A nanobody against dihydrofolate reductase

Our starting design is a nanobody of 125 residues, and it sits on a betaproteobacterial dihydrofolate reductase mainly by way of its CDR3 loop. Every structure and binding effect here is a prediction, presumably a reasonable one, and nothing has been measured.

The target sequence is: MSENNVIGIDNSLPWHLSGDLKRFKAITTGHQIVMGRKTYESIGKPLPNRVNFVLTRNSDLKIDGVHVISSLNDISDSDKKTFIIGGGEIYSQLIDSCDELLVTKIHREIHGDAFFPMIDASVWSLVDQSEKLNENDIEFSYLTYRKI

The starting nanobody is: QVQLQESGGGLVQAGGSLRLSCAASGRTSSIYETGWFRQAPGKEREFVATIGSNGGGTYYTDSVKGRFTISRDNAKNTVYLQMNSLKPDDTAVYYCAALGSALFAGFEDEFFAYWGQGTQVTVSS

Predicted starting complex, target first:
Amino acid sequence: MSENNVIGIDNSLPWHLSGDLKRFKAITTGHQIVMGRKTYESIGKPLPNRVNFVLTRNSDLKIDGVHVISSLNDISDSDKKTFIIGGGEIYSQLIDSCDELLVTKIHREIHGDAFFPMIDASVWSLVDQSEKLNENDIEFSYLTYRKI
Amino acid sequence: QVQLQESGGGLVQAGGSLRLSCAASGRTSSIYETGWFRQAPGKEREFVATIGSNGGGTYYTDSVKGRFTISRDNAKNTVYLQMNSLKPDDTAVYYCAALGSALFAGFEDEFFAYWGQGTQVTVSS
């Protein structure tokens, strides 16, 4: 039986971190991605070299190059991983269905910039943390969480 | 939809200058960033520079910093790339591209939704 690993990626911050975007590309290439309709419309095209899903309640929506679904259960089993790439509303709906969370944590003062997502420590265990990295005077780390 | 049209390419001797223009038309309010990529013969397309639509900054690949300047004229919906101190290694087709989403702000061409046809820049030694 093929296992569908569902992985949440919360990487929607507006800062230009080229290493972060290259990491996202490397991790998701060859796999399945799930996004909300608003996120798809802002991107403007399917991302290449990935199977693109748009999750929406509108059953009549059709998009060339995209699988429109109403539930994660509509995705068939495969050897490919399934990445939830957002936006925030879709992520909130689906985080409980994820097996892992891949998070880019921006190390900033709280004042005025709260981009770090809320992760319930009673449900999620931090299992890996990268060294602190710096790009464009922004300090950040890559975190991996798994369900307890 | 957004349409992008490049102009200003051509042949120039090393040390010379060119200014590329990228005129945008259509639903230009949906553009988050506009930038330039280039592709030399036999090579992968590479990032050159980007500029944000509203108060965003400018970004450059290391090999062009100090020589190239990206700028924007919002009244004309046009982005410019001023290329100074040109080198033979700058020879490429230069593409204007536009990003529709802050979600993928960065330097990877696969996330840019809108592209021009390209303009040739040739720098002779």

We number each chain sequentially, without an antibody numbering scheme. In CDR3, F104 and F111 share a hydrophobic patch formed by the target's L21, F24 and L47. Nearby, the binder's E108 and E110 pair with the target's K25, and E110 also with R50. Outside CDR3, the binder's E33 and Y59 hydrogen bond to the target's H16. Each trial makes several substitutions in the best design so far, which we call the parent sequence.

Trial 1 makes Y59F and F112R, and this variant, set against the parent sequence, is predicted to be a much weaker binder. Phenylalanine lacks the hydroxyl that let Y59 hydrogen bond to the target's H16. F112 holds the target's K45 through a backbone hydrogen bond, and arginine may put unwelcome positive charge near that lysine. The variant has no reliable pose, so these are inferences from the old contacts.

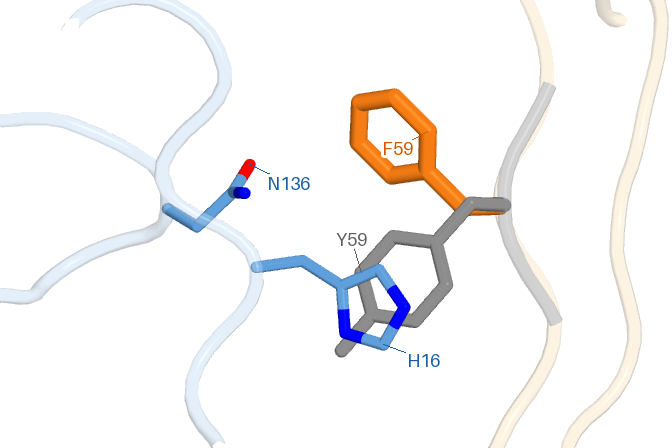
Y59F, laid onto the parent's pose near target H16 and N136, with the old side chain gray, the new one orange and target residues blue. Here and below, any dashes link polar atoms that lie close in one sampled model; some don't hold up in repeat predictions, and the text doesn't count them.

Trial 2 makes G100H and F104V, and the prediction places it far below the parent sequence. F104 lies against the target's L21, F24, I43 and L47, and valine is probably too short to span them. Histidine also adds bulk where G100 only grazes the target's S42. Neither can be blamed alone.

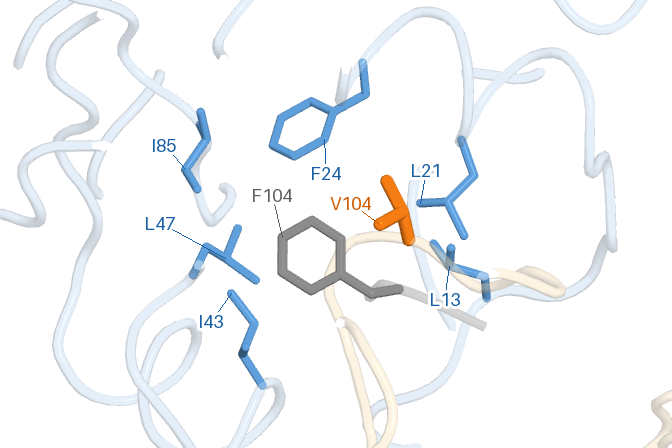
F104V among target L21, F24, I43 and L47.

In trial 3, the binder with E33H, Y59G, G106L and E108D is expected to underperform the parent sequence badly. It replaces both hydrogen-bonding partners of the target's H16, puts a branched side chain where glycine skims H16 and L21, and shortens the acid that pairs with K25. With no dependable pose, we cannot separate these effects.

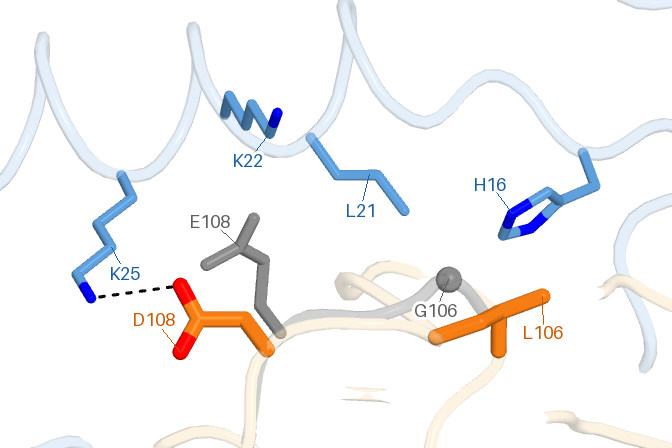
E108D and G106L near target H16, L21, K22 and K25.

Trial 4 brings Y32K, G100D, L103Y and E110Q, a variant predicted to be far weaker than the parent sequence. The binder's Y32 and G100 hardly reach the target, and L103 rests on its S12. The clearest chemical cost is at E110, since neutral glutamine cannot keep the salt bridges to the target's K25 and R50, though the other substitutions may contribute.

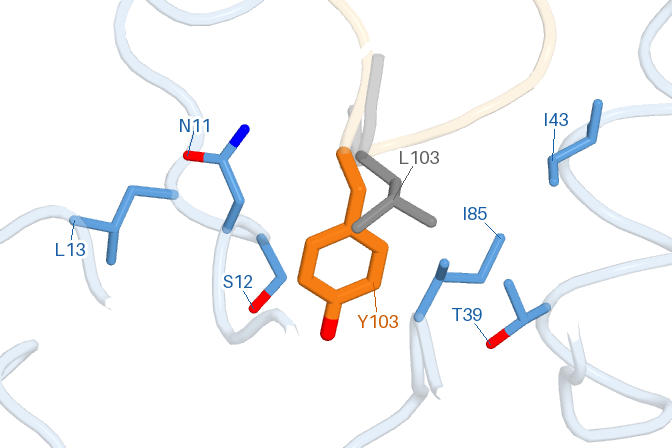
L103Y, laid onto the parent's pose near target N11, S12 and L13.

Trial 5 makes Y32L and G106E, and modelled binding falls far below that of the parent sequence. Both original residues make only glancing contact, Y32 with the target's P14 and G106 with its H16 and L21, so lost contacts explain little. Perhaps the loop needs glycine's small size or backbone freedom at 106.

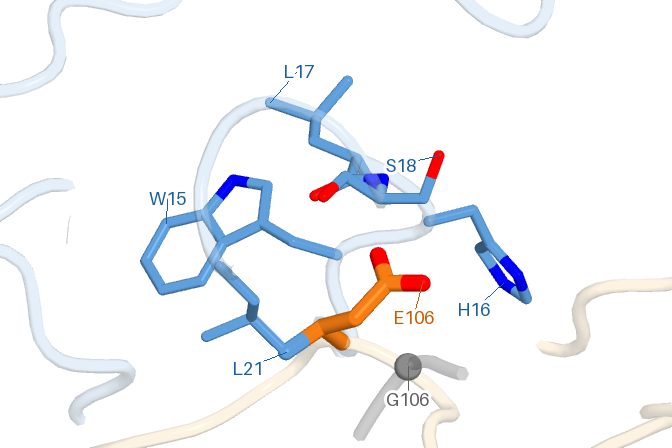
G106E near target H16, S18 and L21.

In trial 6, the binder with F107W and E108F is predicted to underperform the parent sequence. Tryptophan enlarges a ring that lies on the target's H16 and S18. Phenylalanine at 108 gives up the salt bridge to the target's K25, and a hydrophobic ring seems a poor substitute for an acid beside K22 and K25.

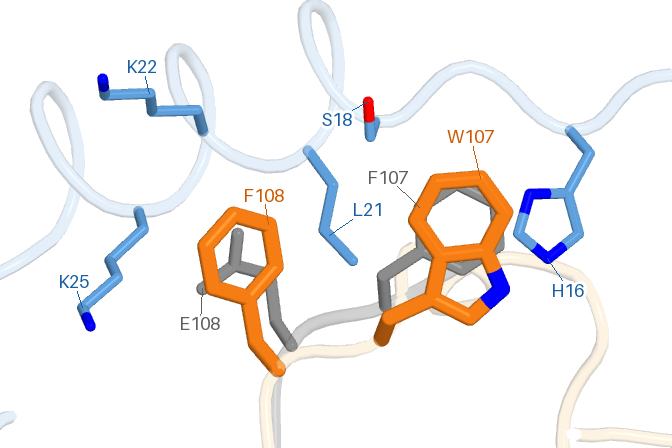
E108F and F107W near target H16, S18, K22 and K25.

Trial 7 combines Y59S, F107Q, E108V and F111A, and is computed to be a much weaker binder than the parent sequence. Three aromatic rings and an acid go at once. Alanine at 111 cannot cover the target's L21, F24 and L47, and valine at 108 cannot pair with its K25. Either might destabilize the complex, which no longer settles into a clear pose.

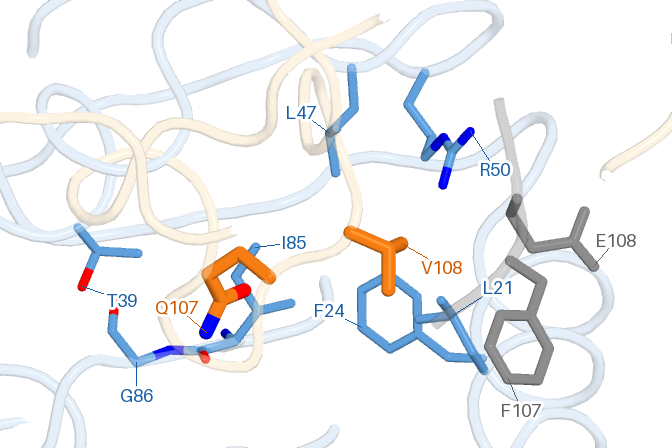
E108V and F107Q, laid onto the parent's pose, with target L21, F24, L47 and R50.

Trial 8 makes G106A and E110V, and the prediction puts it far beneath the parent sequence. Valine removes the charge that links the binder to the target's K25 and R50. Alanine adds only a methyl group, but that could matter in a tight turn. Both positions have now been changed repeatedly without success, though never alone.

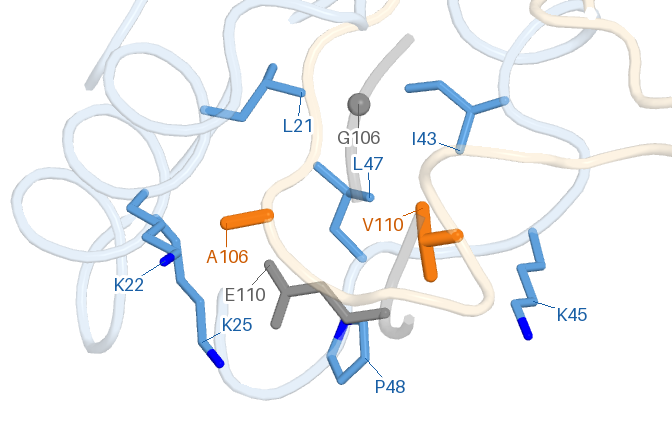
E110V and G106A near target L21, K25, K45 and P48.

In trial 9, the binder with Y32W, Y59L and F107Q is expected to fall short of the parent sequence. Y59 and F107 both lay aromatic rings against the target's H16, and neither replacement has one. Tryptophan enlarges a residue that scarcely meets the target's P14. Poorer packing around H16 is possible, but there is no trustworthy pose to confirm it.

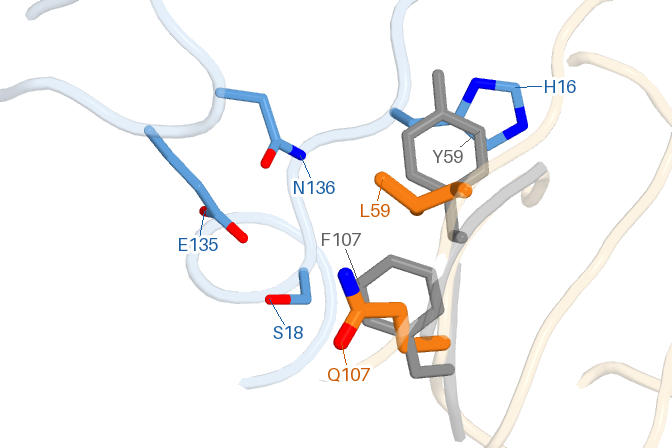
F107Q and Y59L near target H16, S18, E135 and N136.

Trial 10 makes S101T, F107L and F112N, giving a predicted binder far weaker than the parent sequence. S101 hydrogen bonds to the target's S42 and lies against I43, and threonine's branch next to the backbone may disturb that fit. The other substitutions remove the ring on the target's H16 and S18, and the ring of the residue whose backbone holds K45.

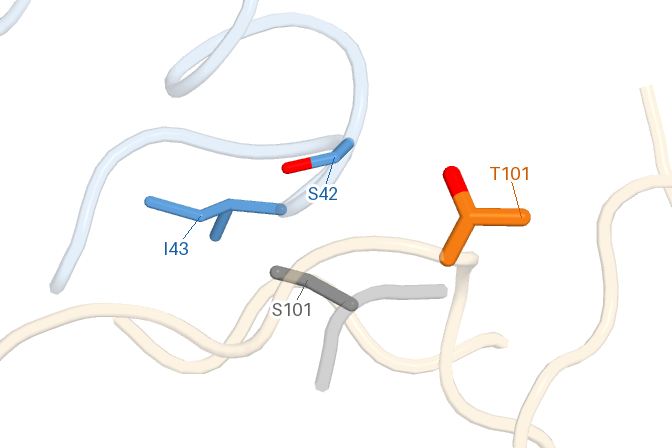
S101T, laid onto the parent's pose beside target S42 and I43.

Trial 11 makes Y59H and F111Q, and its computed binding ranks far below the parent sequence. Histidine might still hydrogen bond to the target's H16, although it has less reach than tyrosine. Glutamine brings a polar amide to the target's L21, F24 and L47, which probably offer it little in return for shedding its water.

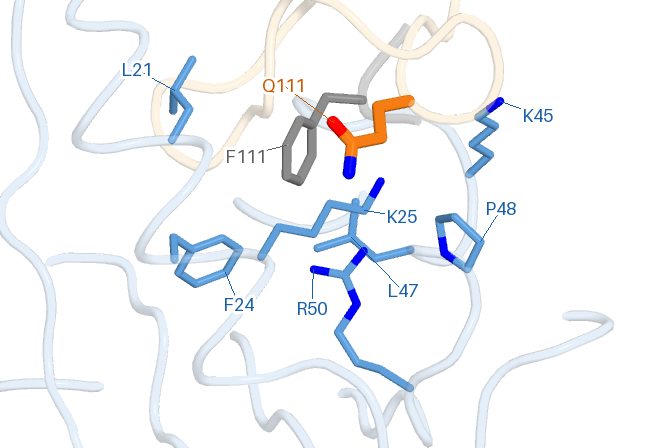
F111Q near target L21, F24 and L47.

In trial 12, the binder with E33R and F107W is predicted to trail the parent sequence. Arginine reverses the charge of a residue that hydrogen bonds to the target's H16, while tryptophan again adds bulk over H16 and S18. Neither variant carrying W107 suggests that a larger ring helps.

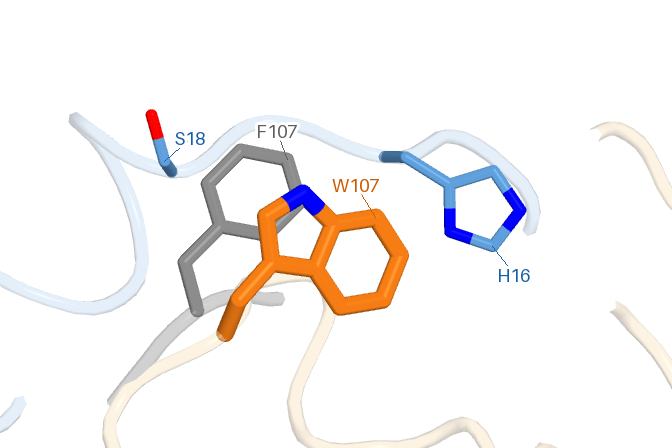
F107W beside target H16 and S18.

Trial 13 makes F107D and F112Y, and this variant, set against the parent sequence, is predicted to be a stronger binder. Where F107 rested on the target's H16 and S18, aspartate hydrogen bonds to S18 and forms a salt bridge with K22. The binder's E108 now pairs with K22 too, and Y112 keeps the backbone hydrogen bond to K45. An acid plausibly suits this lysine-bearing edge, although the tyrosine may share the credit. Notice that the binder's Y59 loses its hydrogen bond to H16, so that bond appears dispensable. Both substitutions enter the parent sequence.

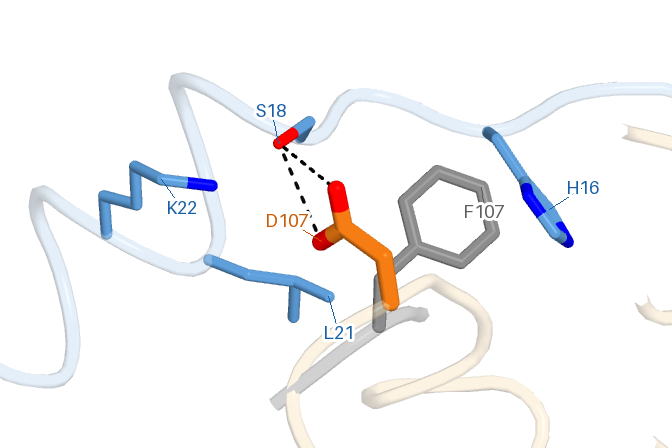
F107D near target H16, S18 and K22.

Trial 14 makes E33Y, L99G and D107F, and the prediction places it far below the new parent sequence. Restoring phenylalanine removes the polar links to the target's S18 and K22. But the binder's E33, now only brushing H16, also becomes a large ring, and L99, with no lasting target contact, may have been supporting the loop. So this does not isolate the value of D107.

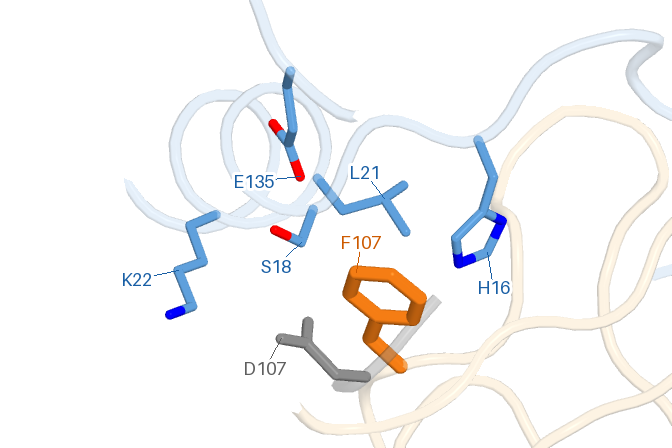
D107F near target H16, S18 and K22.

In trial 15, the binder with G57K, S101N, L103F and E108D is predicted to outbind the parent sequence. L103 had only fleeting contacts in the parent, whereas F103 packs against the target's I9, D20, L21 and F24, and the neighboring F104 gains I9. Fuller coverage of this largely hydrophobic site is a likely reason for the gain. N101 keeps the backbone hydrogen bond to the target's S42 and adds another, and K57 reaches the target's W15, which glycine did not.

The shorter D108 keeps the salt bridge to the target's K25 but loses K22, and D107 loses its links to S18 and K22. E108D also appeared in trial 3, which shows how little a combined result says about one substitution. All four are carried forward.

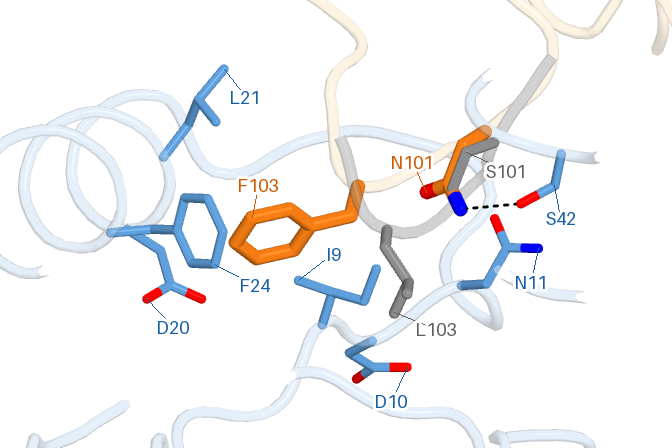
L103F and S101N near target I9, D20, L21, F24 and S42.

Trial 16 makes E33A, G52I and D109N, and the variant is modelled as a stronger binder than the parent sequence. The new residues themselves touch little: A33 gives up a faint contact with the target's H16, I52 just reaches W15, and N109 grazes K45 as aspartate did. The larger change is around them, as the binder's F47, T50 and Y59 come to lie against the target's W15, and Y59 leaves H16. Removing an acid and adding a hydrophobic side chain may make this face more welcoming to tryptophan. All three join the parent sequence.

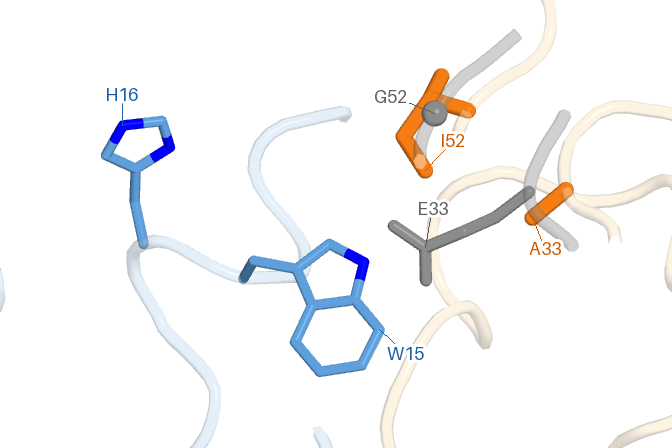
E33A and G52I near target W15 and H16.

Trial 17 makes G100R, N109G, F111L and A113G, and predicted binding drops far below the parent sequence. Leucine shrinks the side chain that covers the target's L21, K25 and L47, and glycine strips the methyl from a residue resting on G44 and K45. Two new glycines may loosen the loop, while arginine may crowd the space by the target's S42. No convincing pose emerges to settle which matters most.

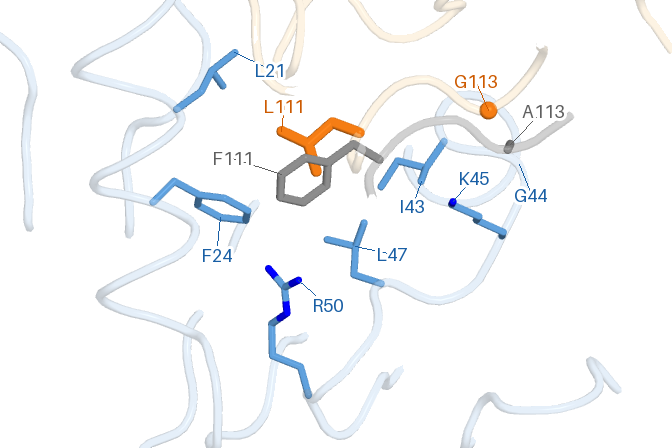
F111L and A113G near target L21, G44, K45 and L47.

The best design overall is therefore the one from trial 16, carrying the substitutions of trials 13, 15 and 16. It is predicted to bind far better than the starting design, and its interface is modelled with confidence.

Its sequence is: QVQLQESGGGLVQAGGSLRLSCAASGRTSSIYATGWFRQAPGKEREFVATIISNGGKTYYTDSVKGRFTISRDNAKNTVYLQMNSLKPDDTAVYYCAALGNAFFAGDDNEFYAYWGQGTQVTVSS

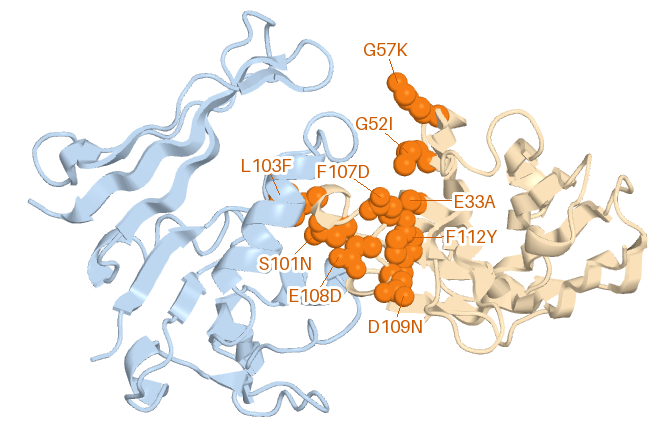
The whole final complex, with the target pale blue, the binder pale orange and side chains that differ from the start as orange spheres.

So what does this target want? The predictions favor phenylalanines at binder positions 103, 104 and 111, which together cover the target's I9, L21, F24, I43 and L47. They favor acids beside that patch, at 108 for the target's K25 and at 110 for K25 and R50. The loop is held along its edge by N101 at the target's S42, by hydrogen bonds involving the backbone from E110 and Y112 to K45, and by A113 against G44 and K45. Aspartate at 107 belongs to every improved design, though its own contacts do not last. Outside CDR3, the predictions favor an uncharged surface of F47, T50 and Y59 for the target's W15.

They argue against shrinking the binder's F104 or F111, neutralizing 108 or 110, and replacing Y59 or the glycines at 100 and 106. Every variant that does so is predicted to bind less well, but each carries other substitutions too, so these warnings remain provisional.